The target is a bAvd-like domain-containing protein from Gammaproteobacteria.

Target sequence: MNQEDLQIRLKVEEMIHYGYAALRQFPKSEKHVLSAEIRQCMYRILRLVIVCNRRYYKKTTMQDLDSELDLLRSLVRLSKELGFLPFKQYEVWSRHNDQIGRYLGKWMQWMKQEAARRQAVSKGQGR

Starting minibinder sequence: SDEELDRHLDRLDLRHYDRILRLEERLEARGFDPATIFRALREARRLYRAKRRAVKRAYRRQQQ

Computed backbone of the complex, before any changes:
């Protein structure tokens, strides 16, 4: 497991801890509806981080991870708009998700730079 | 009750995971090196875990 994988996984796990505490405040009627959807989204994010580290070709998995993070941002905002999530907790949870997004962006940029470096080496072989 | 303990732990967790995030951001903004930031976050996590254990112990004593 590389250094970037360890960092983003830790940040996702910390975000999930925050989210779990926030979700316990939701109405019990939402336990199997919105709260469940959010928990499943957070678990899919964690799964995608783990899968991404195990795969040689990471692009599709990173795109899926980015999409799930956007879904999570939307569900968290919806929870605030519906009155289930206090504004302060919406702010904190959103900051966690933004931090994860920044770690993912660095990882994707590194992958793009690595692909470009490999392409340049391939062209140089023809000299 | 167990519900009362759970609510207390939830408040502590919400505060901690807010504080740890803000602490990391503040130290990064001030230009501290990664090792210094790592040590500060490790200490904050240690204190949080100790406080969490103390809350559980206090609640259990009240239940006796």
């Amino acid at each position: 497991m590389n250094q970037e994988d360890l960092q983003i996984r830790l940040k996702v796990e910390e975000m999930i801890h925050y989210g779990y505490a926030a979700l316990r405040q939701f109405p019990k009627s939402e336990k199997h509806v919105l709260s469940a959807e959010i928990r499943q989204c957070m678990y899919r994010i964690l799964r995608l981080v783990i899968v991404c580290n195990r795969r040689y070709y990471k692009k599709t998995t990173m795109q899926d991870l980015d999409s799930e993070l956007d879904l999570l941002r939307s569900l968290v905002r919806l929870s605030k708009e519906l009155g289930f999530l206090p504004f302060k907790q919406y702010e904190v949870w959103s900051r966690h998700n933004d931090q994860i997004g920044r770690y993912l962006g660095k990882w994707m940029q590194w992958m793009k730079q690595e692909a470009a470096r490999r392409q340049a080496v391939s062209k140089g072989q023809g000299r | 009750s167990d519900e009362e303990l759970d609510r207390h732990l939830d408040r502590l967790d919400l505060r901690h995971y807010d504080r740890i995030l803000r602490l990391e951001e503040r130290l990064e903004a001030r230009g501290f090196d990664p090792a210094t930031i790592f040590r500060a976050l490790r200490e904050a996590r240690r204190l949080y875990r100790a406080k969490r254990r103390a809350v559980k112990r206090a609640y259990r004593r009240q239940q006796q």

All structures and outcomes here are computed predictions, and none comes from a measurement of binding.

The first candidate changes leucine 21 to glutamine and arginine 22 to aspartate, both in the binder's first helix. It ranks far lower than the starting design, which remains the template, the design on which new substitutions are made. Leu21 originally lies against the target's Arg95, His96 and Gln99, while Arg22 sits near the like charges of target Lys88 and Arg95. Aspartate might be expected to relieve that repulsion, but the candidate has no reliable placement on the target, and the two effects cannot be separated.

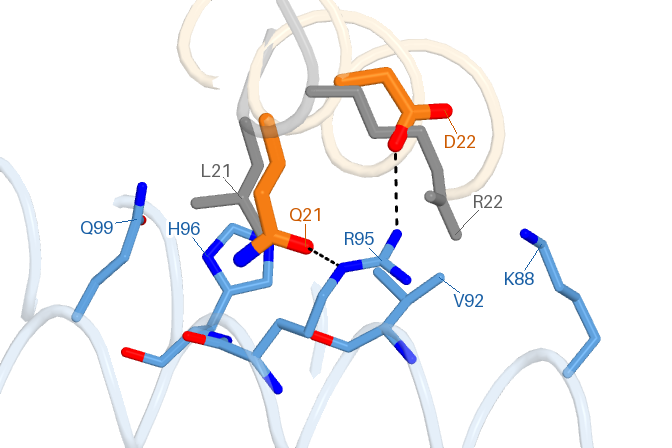
Leucine 21 to glutamine and arginine 22 to aspartate, with old side chains in gray, new ones in orange, and target residues including Lys88, Arg95 and His96 in blue. The close-ups each come from a single predicted structure, whose polar contacts are dashed; the text follows the consensus of the predictions, so the two can differ.

Changing aspartate 18 to glutamate makes the modelled interaction stronger. Both acids form a salt bridge with target Lys88 and rest against target Val92, but the binder's Arg22 is now no longer close to that lysine. Glutamate's extra methylene group may let the charges pair in a more comfortable geometry. This candidate becomes the template.

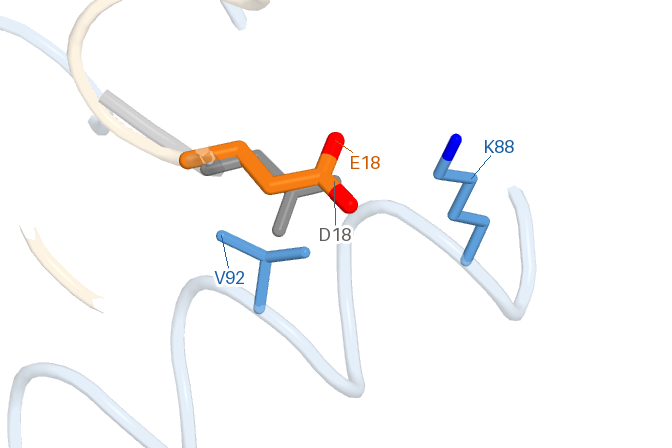
Aspartate 18 to glutamate, beside target Lys88 and Val92.

Leucine 21 to glutamine, now made alone, ranks far lower. The glutamine still lies against target Arg95 and His96, and it hydrogen bonds to the arginine's side chain and backbone. However, contact with target Gln99 disappears, as does the salt bridge from binder Glu25 to Arg95. The new hydrogen bonds apparently cannot repay the loss of a nonpolar side chain and a neighbouring charge pair.

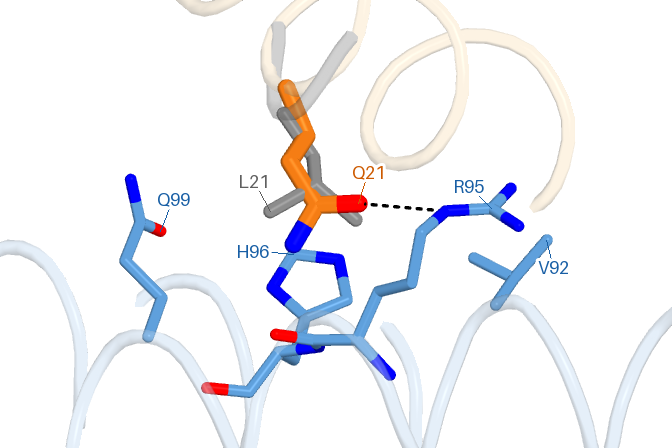
Leucine 21 to glutamine, among target Val92, Arg95, His96 and Gln99.

When glutamate 25 changes to lysine, the modelled interaction gets much weaker. This position, one helical turn beyond binder Leu21, faces target Arg95. Reversing its charge replaces a salt bridge with two positive groups close together, which probably explains the decline.

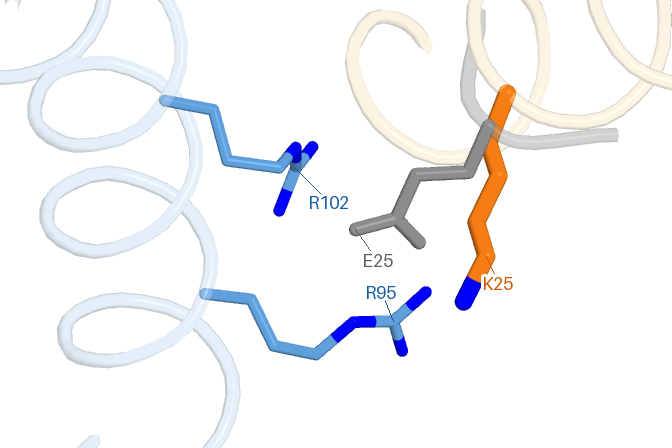
Glutamate 25 to lysine, with target Arg95 and Arg102.

The next candidate combines leucine 14 to glutamine with isoleucine 20 to methionine, and it ranks far below the template. Leu14 covers target Tyr18, Ala21, Ala22 and Gln89, whereas glutamine keeps only Tyr18 and Ala21. Either residue at position 20 merely grazes target Glu14. Elsewhere, binder Tyr17 loses its backbone hydrogen bond with target His96, and binder Phe38 gains contact with target Gln7. Reduced packing at position 14 is the likelier cause, although this pair does not isolate it.

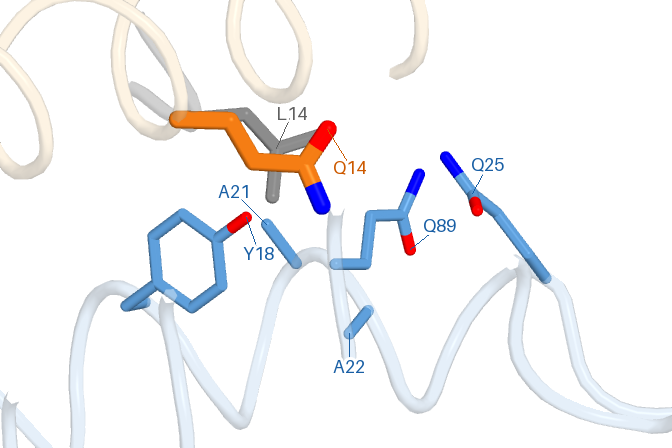
Leucine 14 to glutamine, with target Tyr18, Ala21, Ala22 and Gln89.

A single substitution, leucine 14 to asparagine, greatly weakens the modelled interaction. No dependable arrangement of the complex emerges. Asparagine is close to leucine in size, but its amide prefers water or hydrogen bonding partners, and it presumably suits the ring of target Tyr18 and the methyl groups of target Ala21 and Ala22 poorly.

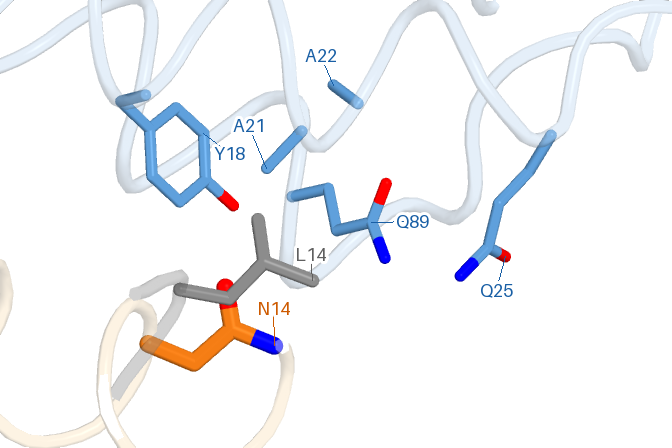
Leucine 14 to asparagine, near target Tyr18, Ala21 and Ala22.

Glutamate 18 to leucine together with leucine 21 to arginine ranks far lower. The first substitution removes the acid paired with target Lys88, and the second brings a positive charge to the site beside target Arg95. Either could be harmful, but the binder's position is too uncertain to assign new contacts.

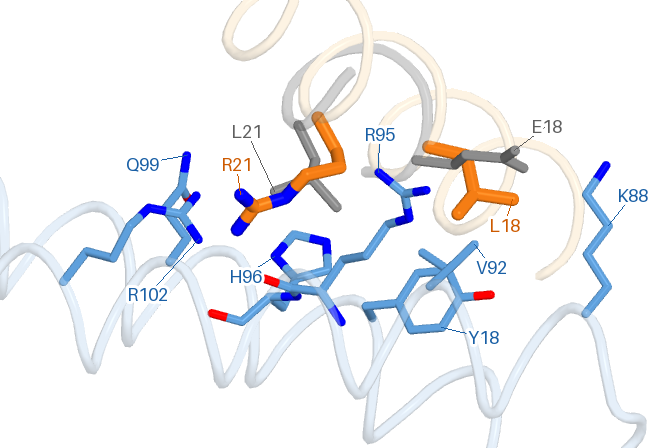
Glutamate 18 to leucine and leucine 21 to arginine, laid onto the template's pose near target Lys88, Val92 and Arg95.

With leucine 14 changed to alanine, the modelled interaction is much weaker, and the binder finds no well-defined position. Alanine is nonpolar, but its lone methyl group probably cannot span the target surface from Tyr18 to Gln89 as leucine does. The site seems to need bulk as well as hydrophobic character.

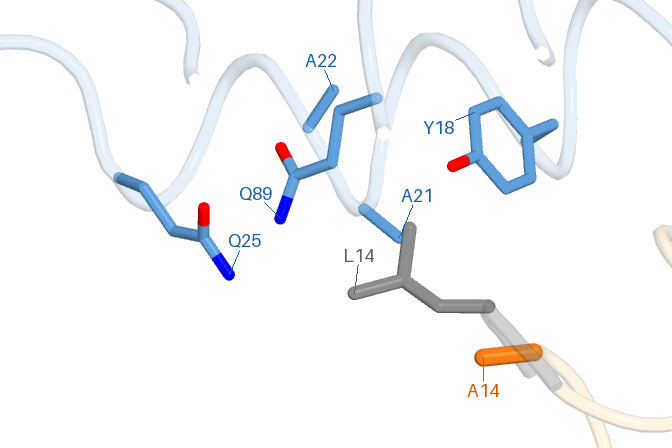
Leucine 14 to alanine, with target Tyr18, Ala21, Ala22 and Gln89.

Arginine 22 to methionine leaves the ranking essentially unchanged. Methionine lies along target Arg95, where arginine had placed a like charge, and binder Glu25 gains a salt bridge with target Arg102. Both changes look favorable, so the contacts do not explain the lack of improvement. The template keeps Arg22.

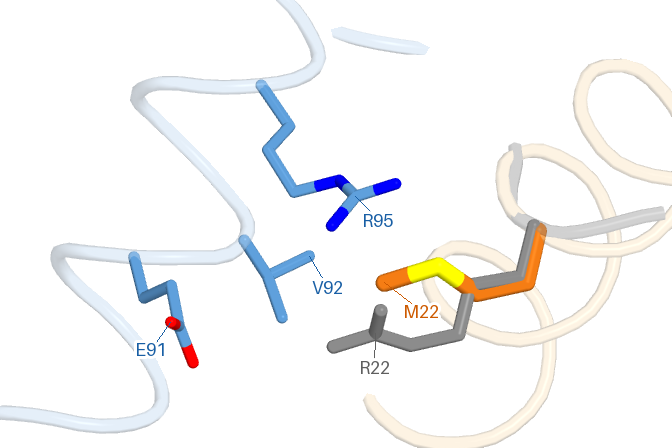
Arginine 22 to methionine, beside target Glu91, Val92 and Arg95.

Pairing tyrosine 17 to glutamate with leucine 21 to alanine makes the modelled interaction far weaker. In the template, Tyr17 rests against target Glu14, His17 and Tyr18 and makes a backbone hydrogen bond with target His96. The candidate yields no trustworthy complex. Plausibly, shrinking two central side chains removes too much packing, and the new acid may also repel target Glu14.

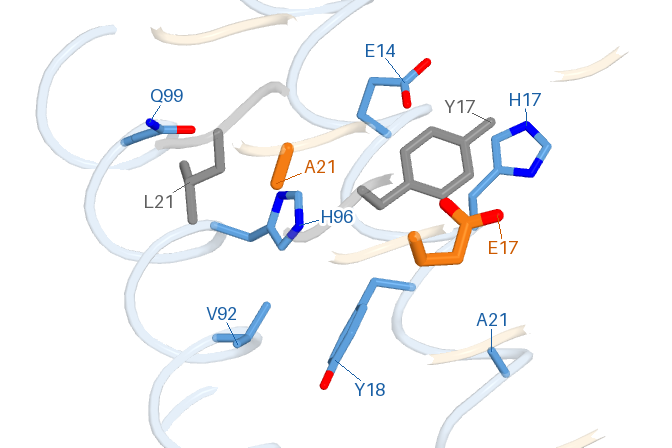
Tyrosine 17 to glutamate and leucine 21 to alanine, with target Glu14, His17, Tyr18 and His96.

The candidate carrying glutamate 18 to valine ranks much lower, and its placement is unresolved. Valine might seem a good neighbour for target Val92, but it cannot form the salt bridge with target Lys88, and its branching near the backbone is less favorable in a helix. The results at this position suggest that the negative charge matters.

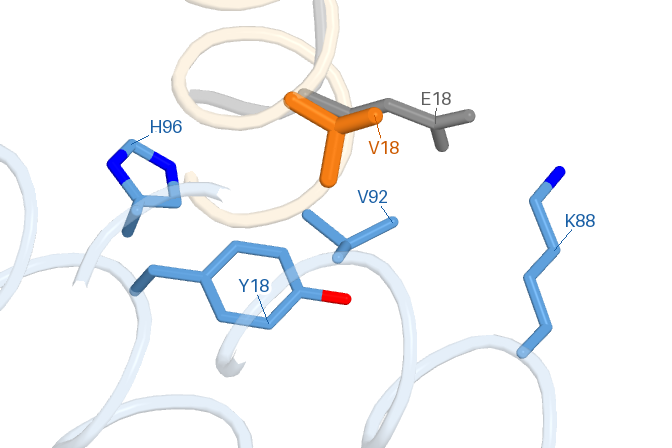
Glutamate 18 to valine, overlaid on the template's pose beside target Lys88 and Val92.

Isoleucine 20 to valine and glutamate 25 to leucine together weaken the modelled interaction sharply. Valine loses the slight touch that isoleucine made with target Glu14. Leucine gives up the salt bridge with target Arg95 and only brushes target Gln99 and Arg102. The missing charge pair is the more likely cause, in keeping with the earlier lysine substitution.

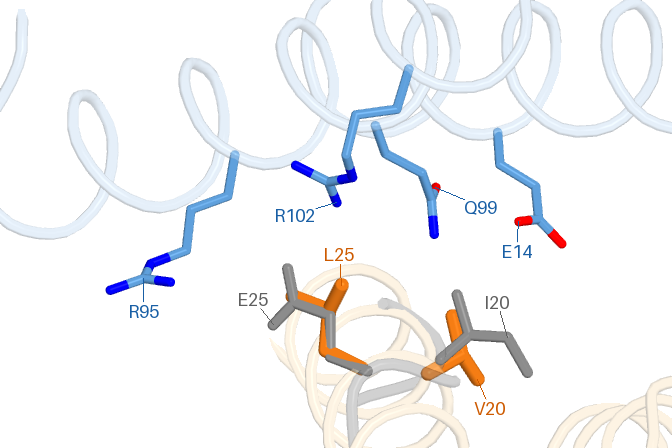
Isoleucine 20 to valine and glutamate 25 to leucine, with target Glu14, Arg95, Gln99 and Arg102.

Another candidate joins leucine 21 to alanine with glutamate 24 to lysine and ranks far lower. The template's Glu24 forms a salt bridge with target Lys11 and hydrogen bonds with target Gln99 and Tyr103. Lysine would face a like charge and could not accept those bonds, while alanine would reduce the packing nearby. Both remain inferences, since the predicted complex is unreliable.

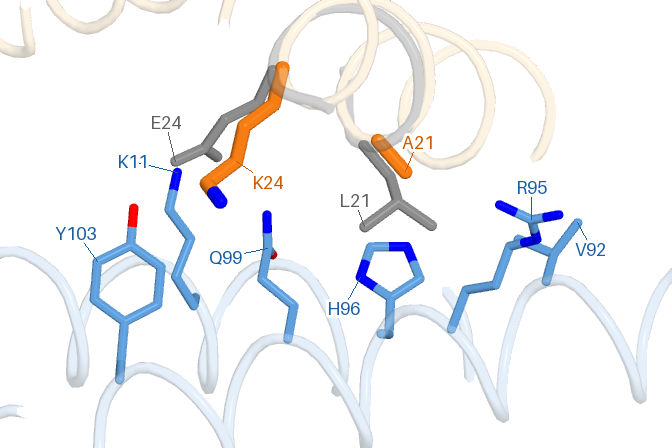
Leucine 21 to alanine and glutamate 24 to lysine, laid onto the template's pose near target Lys11, His96, Gln99 and Tyr103.

After the substitutions leucine 14 to glutamate and tyrosine 17 to phenylalanine, the modelled interaction is far weaker, with no settled binding arrangement. Glutamate would bring a charge onto the nonpolar patch around target Ala21. Phenylalanine keeps the ring that lay against target His17 and Tyr18 but lacks the hydroxyl, and its share of the loss is unknown.

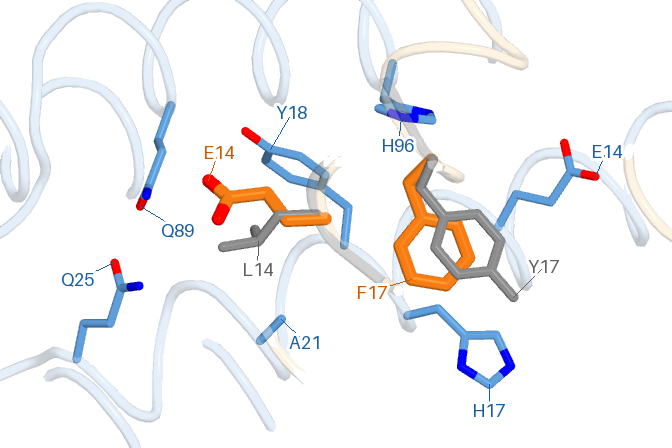
Leucine 14 to glutamate and tyrosine 17 to phenylalanine, overlaid on the template's pose with target His17, Tyr18, Ala21 and His96.

Aspartate 13 to valine, in the first helix, and arginine 45 to tyrosine, in the second, give a candidate that ranks higher. Asp13 only skimmed target Arg24, whereas valine settles against target Ala21. Arg45 formed a salt bridge with target Glu14 but also sat near the positive target Lys11; tyrosine drops both relationships and lightly touches Glu14. Added nonpolar packing and reduced repulsion may outweigh the lost bridge and a new approach of binder Glu24 to the like-charged target Glu14. Neither substitution can be credited alone, and both enter the template.

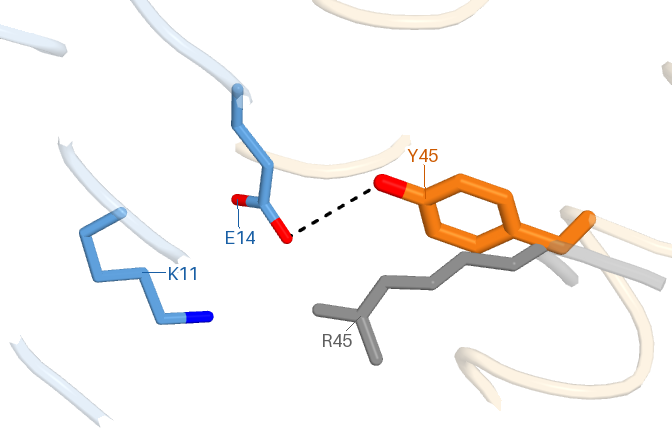
Arginine 45 to tyrosine, beside target Lys11 and Glu14.

On this template, leucine 14 to tyrosine ranks far lower. Leucine was seated against target Tyr18, Ala21 and Ala22, while the candidate cannot be placed with any certainty. The larger ring may fit poorly, or its hydroxyl may be buried without a partner.

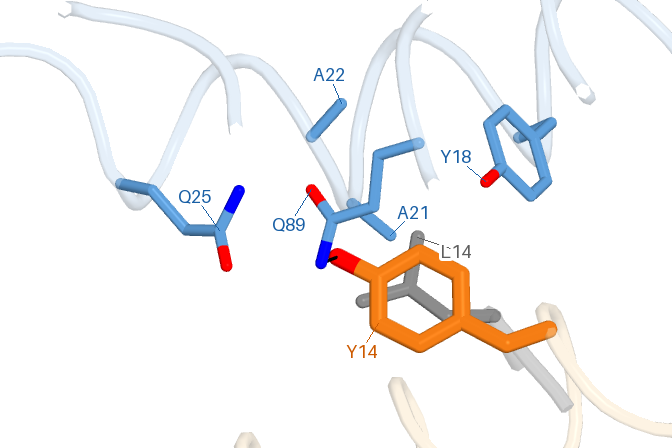
Leucine 14 to tyrosine, with target Tyr18, Ala21, Ala22, Gln25 and Gln89.

Changing leucine 21 to asparagine weakens the modelled interaction greatly and leaves the complex ill defined. As with glutamine, a polar amide replaces the hydrocarbon that lay against target Arg95, His96 and Gln99. Although these target residues are polar, their methylene groups and ring face offer surfaces that leucine probably covers better.

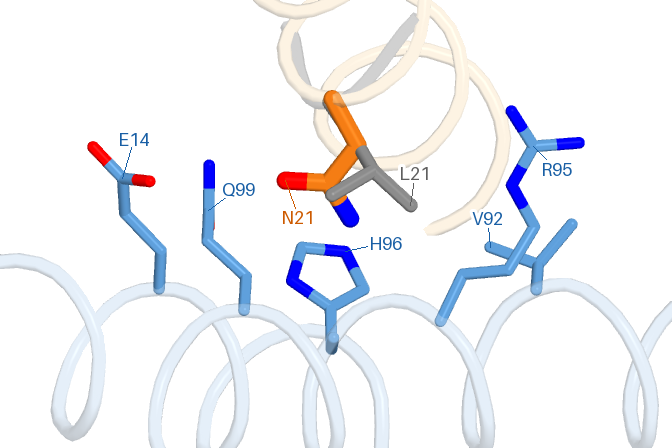
Leucine 21 to asparagine, laid onto the template's pose among target Arg95, His96 and Gln99.

Aspartate 10 to phenylalanine combined with tyrosine 17 to phenylalanine ranks much lower. Asp10 contacts target Ala21 and forms a salt bridge with target Arg24, a bridge that phenylalanine cannot make. Position 17, which faces target Glu14, His17 and Tyr18, again loses its hydroxyl. With no credible structure and two substitutions, the cause stays open.

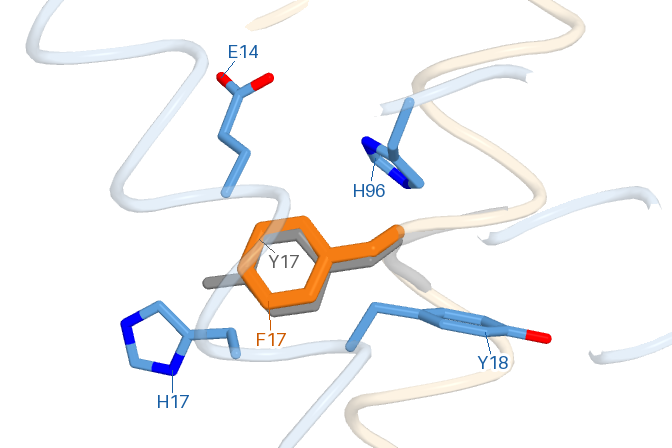
Tyrosine 17 to phenylalanine, overlaid on the template's pose with target Glu14, His17, Tyr18 and His96.

With aspartate 6 changed to glutamate and leucine 14 to phenylalanine, the modelled interaction gets stronger, and both substitutions are kept. Asp6 had no consistent target contact, whereas glutamate reaches far enough to lie against target Arg24. Phenylalanine retains leucine's contacts with target Tyr18, Ala21 and Ala22 and extends to Gln25 and Gln89. Either substitution may supply the gain, but the accommodation of this ring suggests that tyrosine's difficulty at position 14 was its hydroxyl.

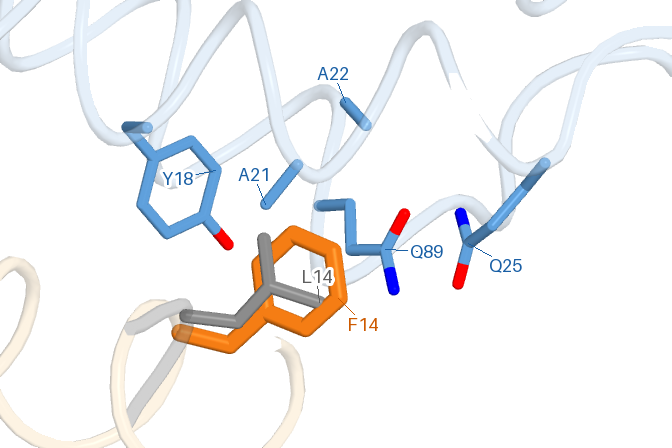
Leucine 14 to phenylalanine, with target Tyr18, Ala21, Ala22, Gln25 and Gln89.

This candidate is the best overall. It carries Glu6, Val13, Phe14, Glu18 and Tyr45, ranks far higher than the starting design, and has a confidently predicted interface, in which Tyr45 now hydrogen bonds with target Glu14.

Final sequence: SDEELERHLDRLVFRHYERILRLEERLEARGFDPATIFRALREAYRLYRAKRRAVKRAYRRQQQ

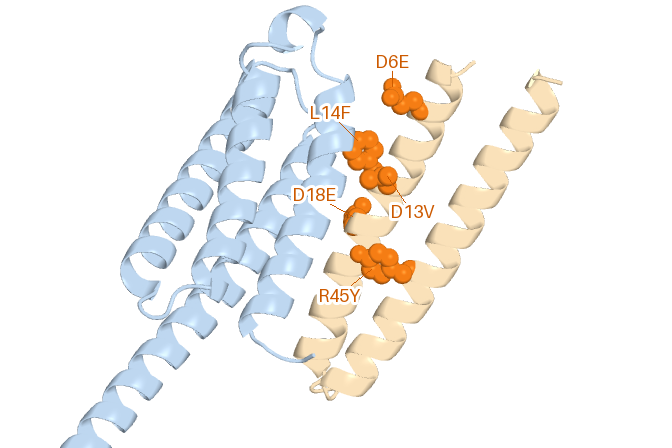
The final complex, with the target in pale blue, the binder in pale orange, and side chains that differ from the start as orange spheres.

Against this target, the predictions favor a helix with a central stripe of packing side chains at binder positions 14, 17 and 21. Position 14 suits a bulky nonpolar residue, leucine or phenylalanine, over target Tyr18, Ala21 and Ala22. Position 21 suits leucine against target Arg95, His96 and Gln99. Tyr17 is best retained, although it was never substituted alone.

Around that stripe, the predictions favor binder acids facing the target's positive charges: Asp10 with Arg24, Glu18 with Lys88, Glu24 with Lys11, and Glu25 with Arg95 and Arg102. The evidence is most direct at positions 18 and 25. At the binder's edges, Glu6, Val13 and Tyr45 are supported only as members of pairs, and position 22 accepts arginine or methionine. The choices to avoid are small or polar side chains at position 14, including tyrosine, amides at position 21, and removal or reversal of the charge at positions 18 and 25.